Mutating an antibody Fv against an acyl carrier protein

The most distinctive residue of this site is the serine of the Asp-Ser-Leu motif, where acyl carrier proteins typically carry their phosphopantetheine arm. The target is an acyl carrier protein from Eubacteriales, and the binder is an antibody Fv.

Target sequence: MKTKERVYAILRELGHTEALREEDGLQSDLGLDSLLMVTLLVELEEALQIELDESDMNPFALATVGDVVRLAEKYGGDGNE

Starting design: VH: QVQLVQSGAEVKKPGSSVKVSCKASGGDIFFMVISWVRQAPGQGLEWMGWIFSILDAENYAQKFQGRVIITADESSNTAYMELNSLKSEDTAVYYCAKVKLSADLSALRLRLSPMDIWGQGTMVTVSS VL: DIVLTQTPLSLPVSLGDQASISCRSSQSLLLSDGKTYLHWYLQKPGQSPKLLIYKVSNRASGVPDRFSGSGSGTDFTLKISRVEAEDLGVYFCSQSDEDNTVTFGAGTKLELK

Here is the predicted structure of the unmutated complex.
Amino acid sequence: MKTKERVYAILRELGHTEALREEDGLQSDLGLDSLLMVTLLVELEEALQIELDESDMNPFALATVGDVVRLAEKYGGDGNE
Amino acid sequence: QVQLVQSGAEVKKPGSSVKVSCKASGGDIFFMVISWVRQAPGQGLEWMGWIFSILDAENYAQKFQGRVIITADESSNTAYMELNSLKSEDTAVYYCAKVKLSADLSALRLRLSPMDIWGQGTMVTVSS
Amino acid sequence: DIVLTQTPLSLPVSLGDQASISCRSSQSLLLSDGKTYLHWYLQKPGQSPKLLIYKVSNRASGVPDRFSGSGSGTDFTLKISRVEAEDLGVYFCSQSDEDNTVTFGAGTKLELK
């Protein structure tokens, strides 16, 4: 239900890993390639029912798991639902 | 917010080529899927193809295979559609559009969703 | 290629009427991910097409709730509960298939009686 929990579920699916920490690197630790980084942003929009600004549509601006959580919370805070 | 601004109208002779430009602002074209659609006068919409630069991927409608080339130039933030061997039937307004994507996590695929932002269109007239 | 057949091709209305536009596909649009990539666009005179409804029933940003989409498989419908003057124009359905190729219906012109 919570935004953070939804983000972690997506990242576990993409990264095939059970253990996630906010400092884990999306590419370096989770092994996400270009396709999976784009897929992450697209899935984030769909799962959270949000529309990212184009300034946020650069997947490589996201370095860590924590960066993804912060991005998601930026949009989730408006709805508070 | 993303805007797509296309090059001006063109008049071409049969057998020649046309290259229409589509400049993006408010976002980086490298991360977008840009699709091209045409509309002959008084007719419906016809999809031509798309390009997705970050994945070095493109796809073309079968009807246009071998005649259309879609490219993008990140340094100028511009996509291009080139149509070769023009015929009078190619007279149309040509649109570029940004595609919104969907994800298929089970197959690790991206799906084309709708064309959510459209350029203003470029009239190309092919006449002898 | 998947063929989309729209009916009617012309739909004369009075303002305030309910309008319904059909889009039928030559094969099921239910893809292997369990989703259907059927969209609706409105093209007003002299303008580019604009997205109204995506993935069958989702309204695009800024689209009034008088527009609704429904359907599954091969049969899809766009409804306008109370037609306003700004709704006049040509409505197109489109679909994306498993190979990310796109086709459009021929269009339905919504016009005043």

All structures and effects on binding described here are computed predictions, and none has been measured. Numbering runs sequentially along each chain and follows no antibody scheme.

The serine, target S34, begins a helical stretch that displays the hydrophobic L35, L36, V38 and V42 and the acidic E43 and E46. In the starting design, heavy-chain CDR-H3 lies along this stretch and reaches target E13 and L14, while CDR-H2 and CDR-H1 cover the surface from target S34 and V38 to N58, P59 and F60. Light-chain K35 and K55 form salt bridges with target E46. Each variant is made from, and compared with, the best design so far, called the parent sequence.

1. Heavy-chain L105I makes the Fv more likely to bind, by the model, and the variant becomes the parent sequence. In CDR-H3, the leucine packs against target E13, L14 and E43. Isoleucine keeps these neighbours and adds target I10. The two side chains are equal in size and similarly hydrophobic, so the gain probably comes from a shape that fits this recess better.

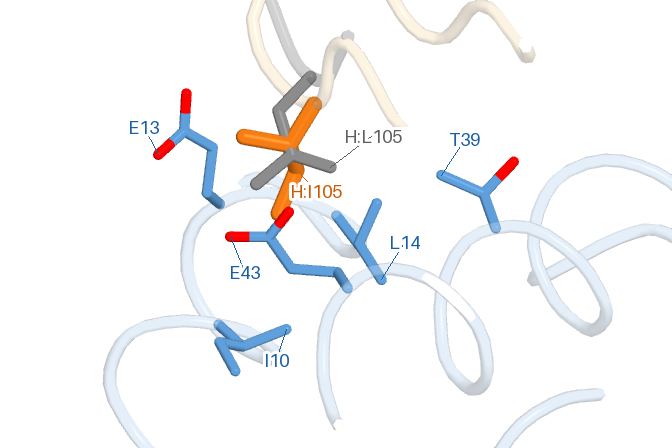
Heavy-chain L105I near target I10, E13, L14 and E43, with the old side chain in gray, the new one in orange and target residues in blue. Throughout, dashed lines are the polar contacts of just the one model drawn; a bond that most other predictions lack is treated as absent in the text.

2. With heavy-chain F52I, the model finds binding less likely. The CDR-H2 phenylalanine rests on target V38, whereas isoleucine makes no lasting contact with the target. A shorter side chain branched next to the backbone may sit poorly here, although one substitution cannot show that the ring itself is needed.

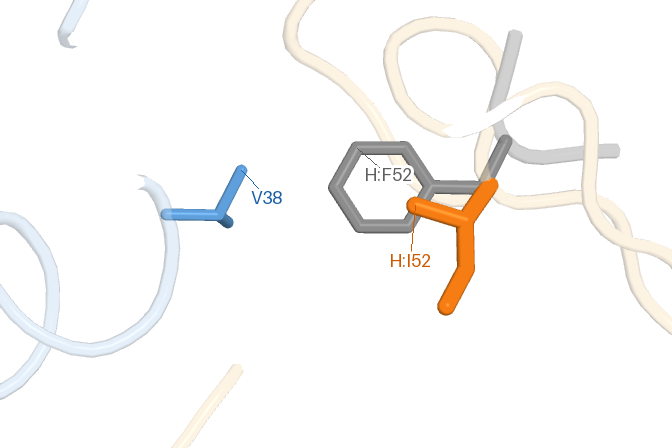
Heavy-chain F52I beside target V38.

3. Heavy-chain F31I, F52R and S106N together leave the variant far less likely to bind, by the model. In the parent sequence, heavy-chain F31 covers target M57, N58 and P59, heavy-chain F52 meets target V38, and heavy-chain S106 grazes target E13. The variant cannot be placed reliably on the target. Removing two aromatic rings and bringing a charge near a valine could be costly, but the three effects cannot be separated.

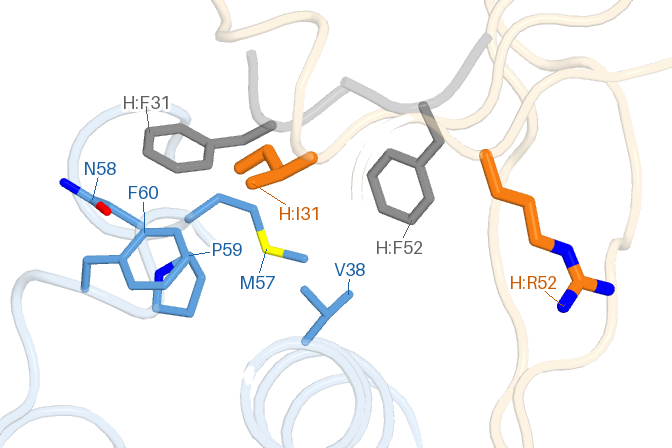
Heavy-chain F31I and F52R with target V38, M57, N58, P59 and F60.

4. Heavy-chain S102P sharply lowers the modelled likelihood of binding. The CDR-H3 serine donates a hydrogen bond to target E46, and with proline no dependable arrangement of the complex emerges. Proline has neither a hydroxyl nor a backbone NH to offer a carboxylate, and its ring may also distort the loop.

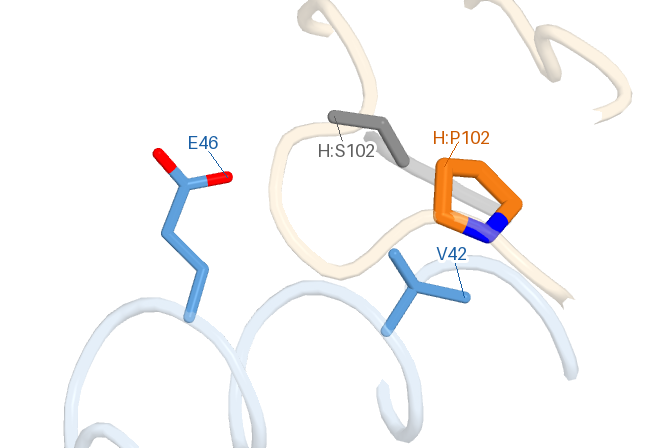
Heavy-chain S102P near target V42 and E46.

5. The heavy-chain S102I variant is less likely to bind, according to the model. Isoleucine gives up the hydrogen bond and only brushes target V42 and E46. The backbone hydrogen bond from heavy-chain A103 to target E46 also disappears, as do the contacts of heavy-chain F52 with target V38 and heavy-chain I54 with target P59. The small polar serine seems to help seat more than its own loop.

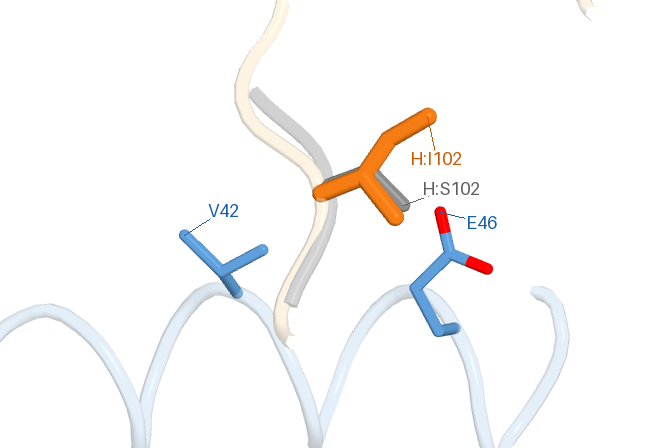
Heavy-chain S102I near target V42 and E46.

6. Combining heavy-chain I105L, S106N and L110S makes binding much less likely in the model. Heavy-chain L110 normally spans target L35, V38, T39 and V42, but this variant has no trustworthy placement. Leucine at position 105 is compatible with the starting interface, so suspicion falls on the other two mutations. Serine may cover too little of the helix, yet heavy-chain S106N, shared with variant 3, could also be responsible.

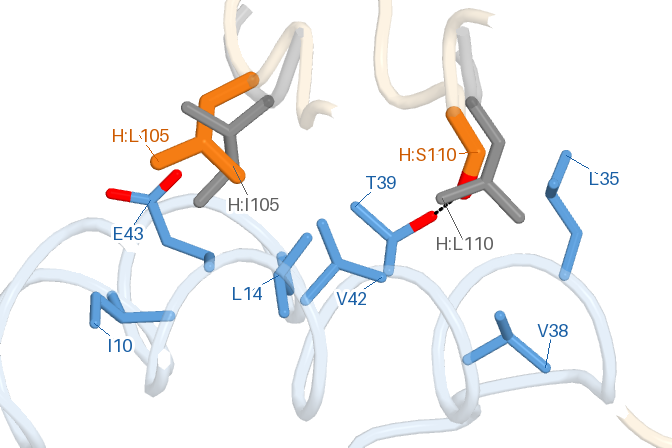
Heavy-chain I105L and L110S with target I10, L14, L35, V38, T39, V42 and E43.

7. Heavy-chain F52M, I54V and I105L leave the predicted likelihood of binding about the same, and the parent sequence is retained. Methionine has no stable contact with target V38, valine keeps target V38 and F60 but loses P59, and leucine loses target I10. Meanwhile heavy-chain L55 gains a contact with target V38. This may compensate in part, and it suggests that the valine can be covered from more than one position.

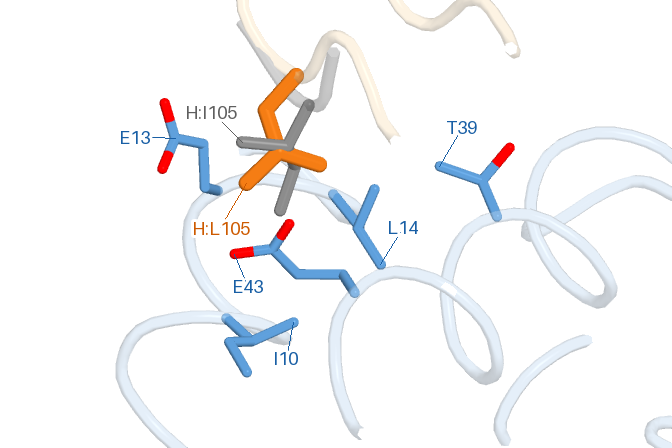
Heavy-chain I105L, one of this variant's mutations, near target I10, E13, L14 and E43.

8. By the model, heavy-chain I105R is less likely to bind. Arginine forms salt bridges with target E13 and E43 and still lies against E43, but it abandons the isoleucine's packing on target I10 and L14. Exposed ion pairs compete with water and often yield little, so the hydrophobic floor of this recess appears to matter more than its acidic rim.

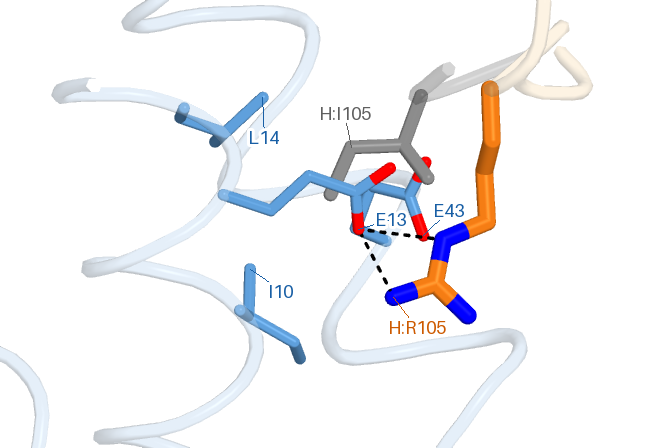
Heavy-chain I105R among target I10, E13, L14 and E43.

9. Light-chain K35L reduces the modelled chance of binding. In the parent sequence this CDR-L1 lysine only just reaches target E46, and leucine has no persistent contact. So faint an interaction explains little, although a positive charge may help near an acidic surface even without a firm salt bridge.

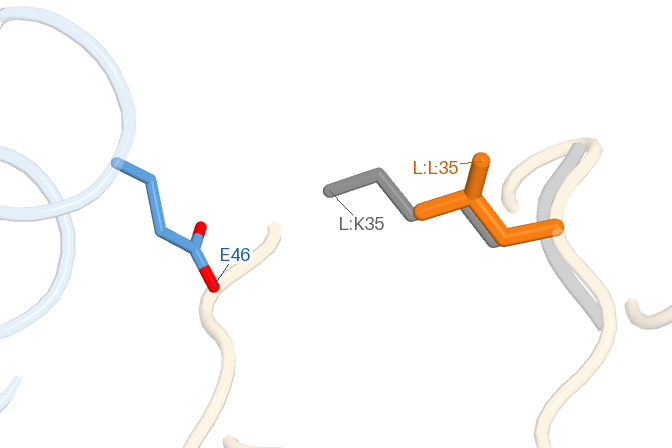
Light-chain K35L near target E46.

10. The model rates the variant with heavy-chain L55F, S102F and L110M as less likely to bind. Phenylalanine at position 55 adds target V38 to S34 and L35, while phenylalanine at 102 lies against target E46 without the serine's hydrogen bond. Methionine keeps target L35, T39 and V42 but loses V38. Heavy-chain F52 and I54 also leave target V38, and the latter leaves target P59. The added bulk may displace CDR-H2, though no single mutation can be blamed.

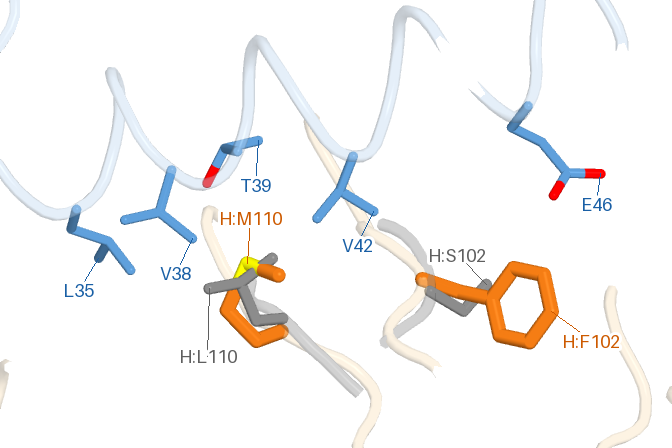
Heavy-chain L110M and S102F with target L35, V38, T39, V42 and E46.

11. Heavy-chain L108Q is more likely to bind, by the model, and is carried into the parent sequence. The CDR-H3 leucine packs only on target L36. Glutamine preserves that contact, adds packing on target L14, and forms hydrogen bonds with target H16 and the backbone of target E13 and L14. Backbone carbonyls at the end of a helix often lack partners, which probably explains why an amide suits this spot.

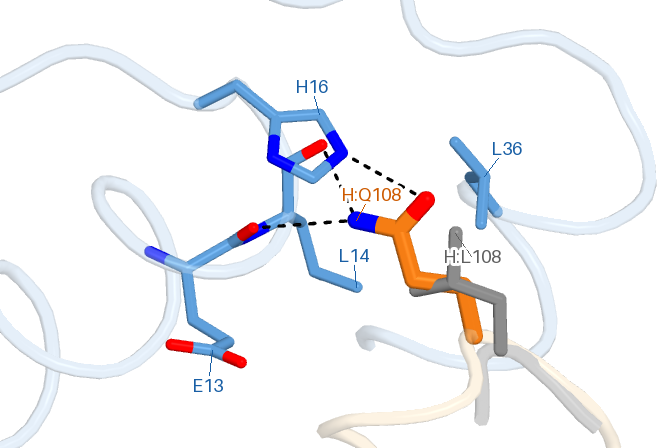
Heavy-chain L108Q with target E13, L14, H16 and L36.

12. Heavy-chain F52Q, L110T and P114N together raise the predicted likelihood of binding, and all three enter the parent sequence. Glutamine only skims target V38, which heavy-chain L55 now contacts. Threonine retains target V38 and T39 but lets go of L35 and V42, and neither residue at position 114 steadily touches the target. The contacts do not account for the gain. The loops may settle more comfortably, but no mutation can be credited alone.

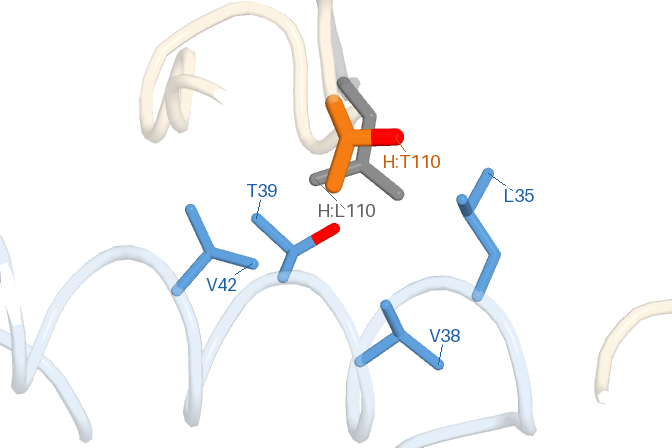
Heavy-chain L110T near target L35, V38, T39 and V42.

13. With heavy-chain L101R, S102E and R109K, binding becomes far less likely by the model. In the parent sequence, these positions respectively pack on target V42, form a hydrogen bond with target E46, and lightly touch target L35 and T39. The variant yields no credible complex. An arginine against a valine and a glutamate facing another glutamate are both plausible causes, and this variant cannot distinguish them.

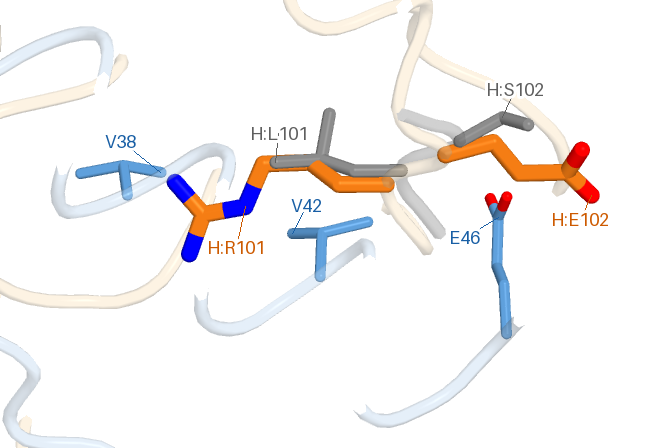
Heavy-chain L101R and S102E near target V38, V42 and E46.

14. On its own, heavy-chain L55F is less likely to bind in the model. Phenylalanine meets the same target residues as leucine, namely S34, L35 and V38. Heavy-chain T110 gains target V42, but heavy-chain I54 loses target P59, as it does in variant 10. The ring thus reaches nothing new and may push its neighbour out of position.

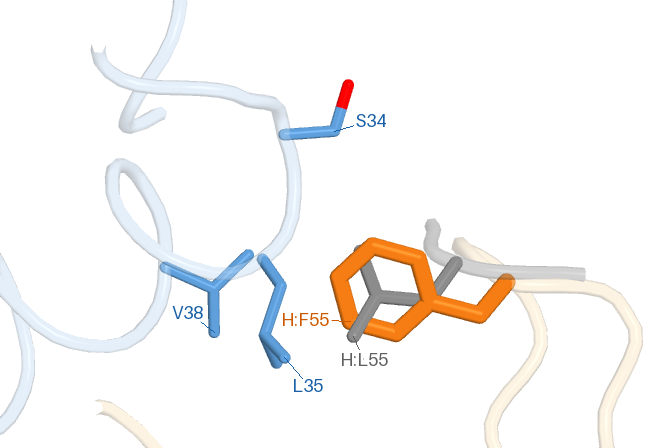
Heavy-chain L55F against target S34, L35 and V38.

15. Heavy-chain G26N is about as likely to bind as the parent sequence, by the model, and is not adopted. Glycine and asparagine at this CDR-H1 position both make only marginal contact with target E54. At the edge of the interface, the added amide appears to find no useful partner.

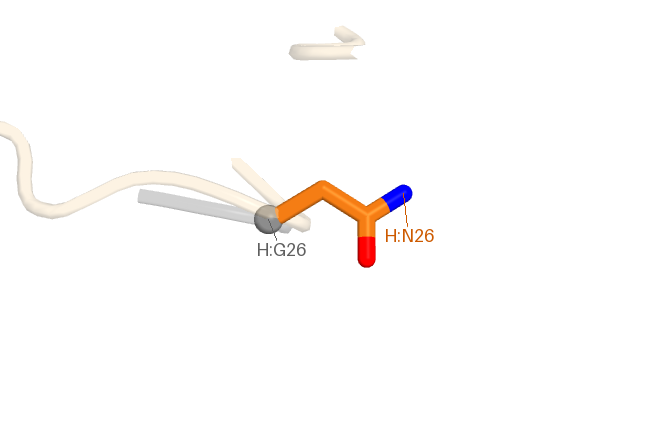
Heavy-chain G26N, with no target residue close enough to be drawn.

16. Heavy-chain A103Y causes a large fall in the modelled likelihood of binding. The alanine fits against target V42 and E43 while its backbone forms a hydrogen bond with target E46. With tyrosine, the position of the Fv becomes uncertain. A backbone held this close to the helix probably leaves room for a methyl group but not an aromatic ring.

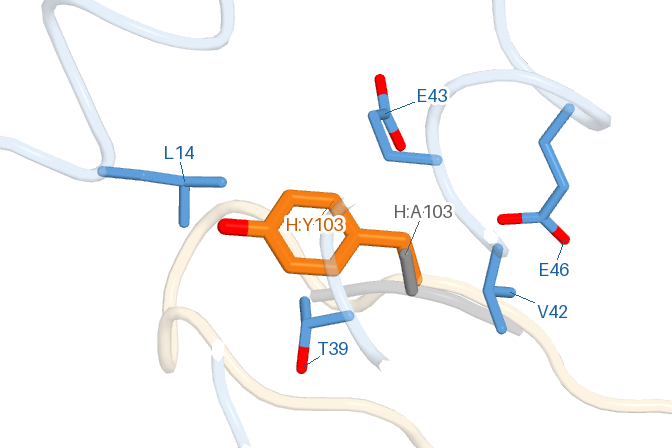
Heavy-chain A103Y, laid onto the parent sequence's pose, with target L14, T39, V42, E43 and E46.

17. The variant carrying heavy-chain I54T, L55F and S102Y is much less likely to bind, by the model. No reliable complex is obtained, so only the original contacts are known: heavy-chain I54 on target V38, P59 and F60, heavy-chain L55 on target S34, L35 and V38, and heavy-chain S102 on target E46. Heavy-chain L55F is already unfavorable alone. A polar threonine on a hydrophobic patch and a bulky replacement for the serine may add to the penalty.

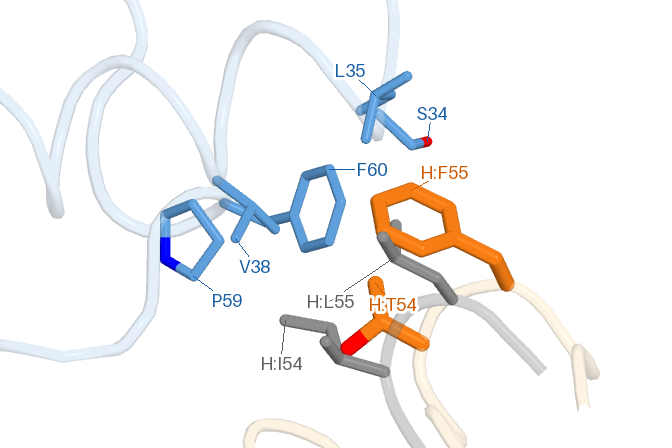
Heavy-chain L55F and I54T with target S34, L35, V38, P59 and F60.

18. For heavy-chain T110Y, the model makes binding far less likely. Threonine packs on target V38 and T39, whereas the much larger tyrosine manages only glancing contact with target L35 and T39. Since both leucine and threonine are accommodated here, the ring is probably too bulky to lie against this part of the helix.

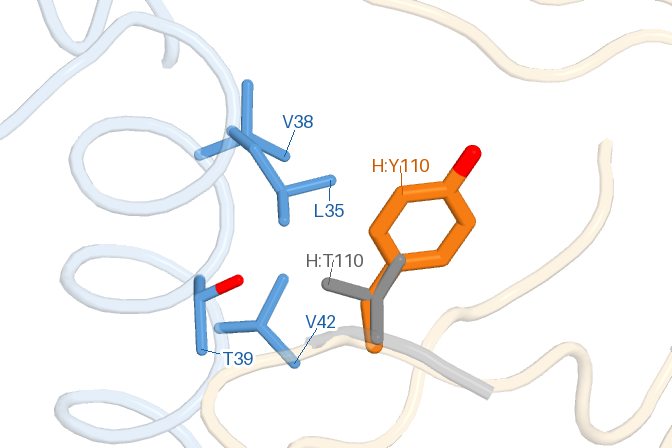
Heavy-chain T110Y near target L35, V38, T39 and V42.

The best design overall is variant 12, which differs from the start by heavy-chain F52Q, L105I, L108Q, L110T and P114N. By the model it is far more likely to bind than the starting design, and its interface is predicted with confidence.

Final design: VH: QVQLVQSGAEVKKPGSSVKVSCKASGGDIFFMVISWVRQAPGQGLEWMGWIQSILDAENYAQKFQGRVIITADESSNTAYMELNSLKSEDTAVYYCAKVKLSADISAQRTRLSNMDIWGQGTMVTVSS VL: DIVLTQTPLSLPVSLGDQASISCRSSQSLLLSDGKTYLHWYLQKPGQSPKLLIYKVSNRASGVPDRFSGSGSGTDFTLKISRVEAEDLGVYFCSQSDEDNTVTFGAGTKLELK

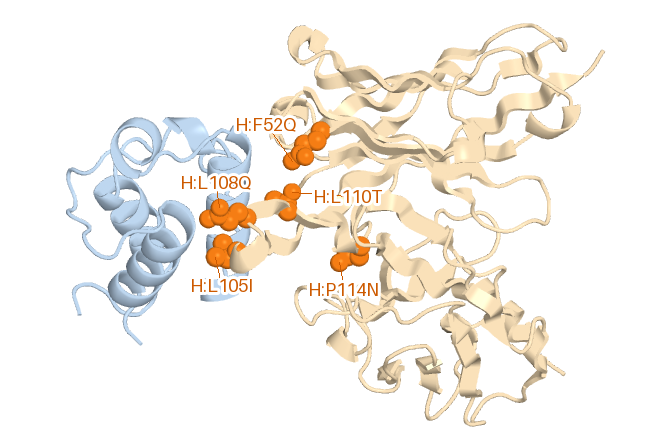
The final complex, with the target in pale blue, the binder in pale orange and the side chains that differ from the start as orange spheres.

The predictions favor a binder whose CDR-H3 fits closely along the target helix. At target E46 they favor a small hydrogen-bond donor, heavy-chain S102, followed by the compact heavy-chain A103, whose backbone engages the same glutamate. Heavy-chain L101 covers target V42, light-chain K55 supplies a salt bridge to target E46, and light-chain K35 is worth keeping nearby. The recess by target L14 prefers isoleucine at heavy-chain 105, although its contact with target I10 does not persist in the final model. Target H16 and the backbone of E13 and L14 call for an amide at heavy-chain 108, while target V38 and T39 accept a modest side chain such as threonine at heavy-chain 110.

The rest of the interface is largely hydrophobic. Heavy-chain I54 and L55 cover target S34, L35, V38, P59 and F60 with aliphatic side chains, and heavy-chain F31 lies over target M57, N58 and P59. Heavy-chain 52 need not be aromatic, although isoleucine is disfavored there. The predictions argue against aromatic rings at heavy-chain 55, 103 and 110, against proline or bulky residues at heavy-chain 102, and against trading hydrophobic packing at heavy-chain 105 for salt bridges, however acidic the surrounding surface.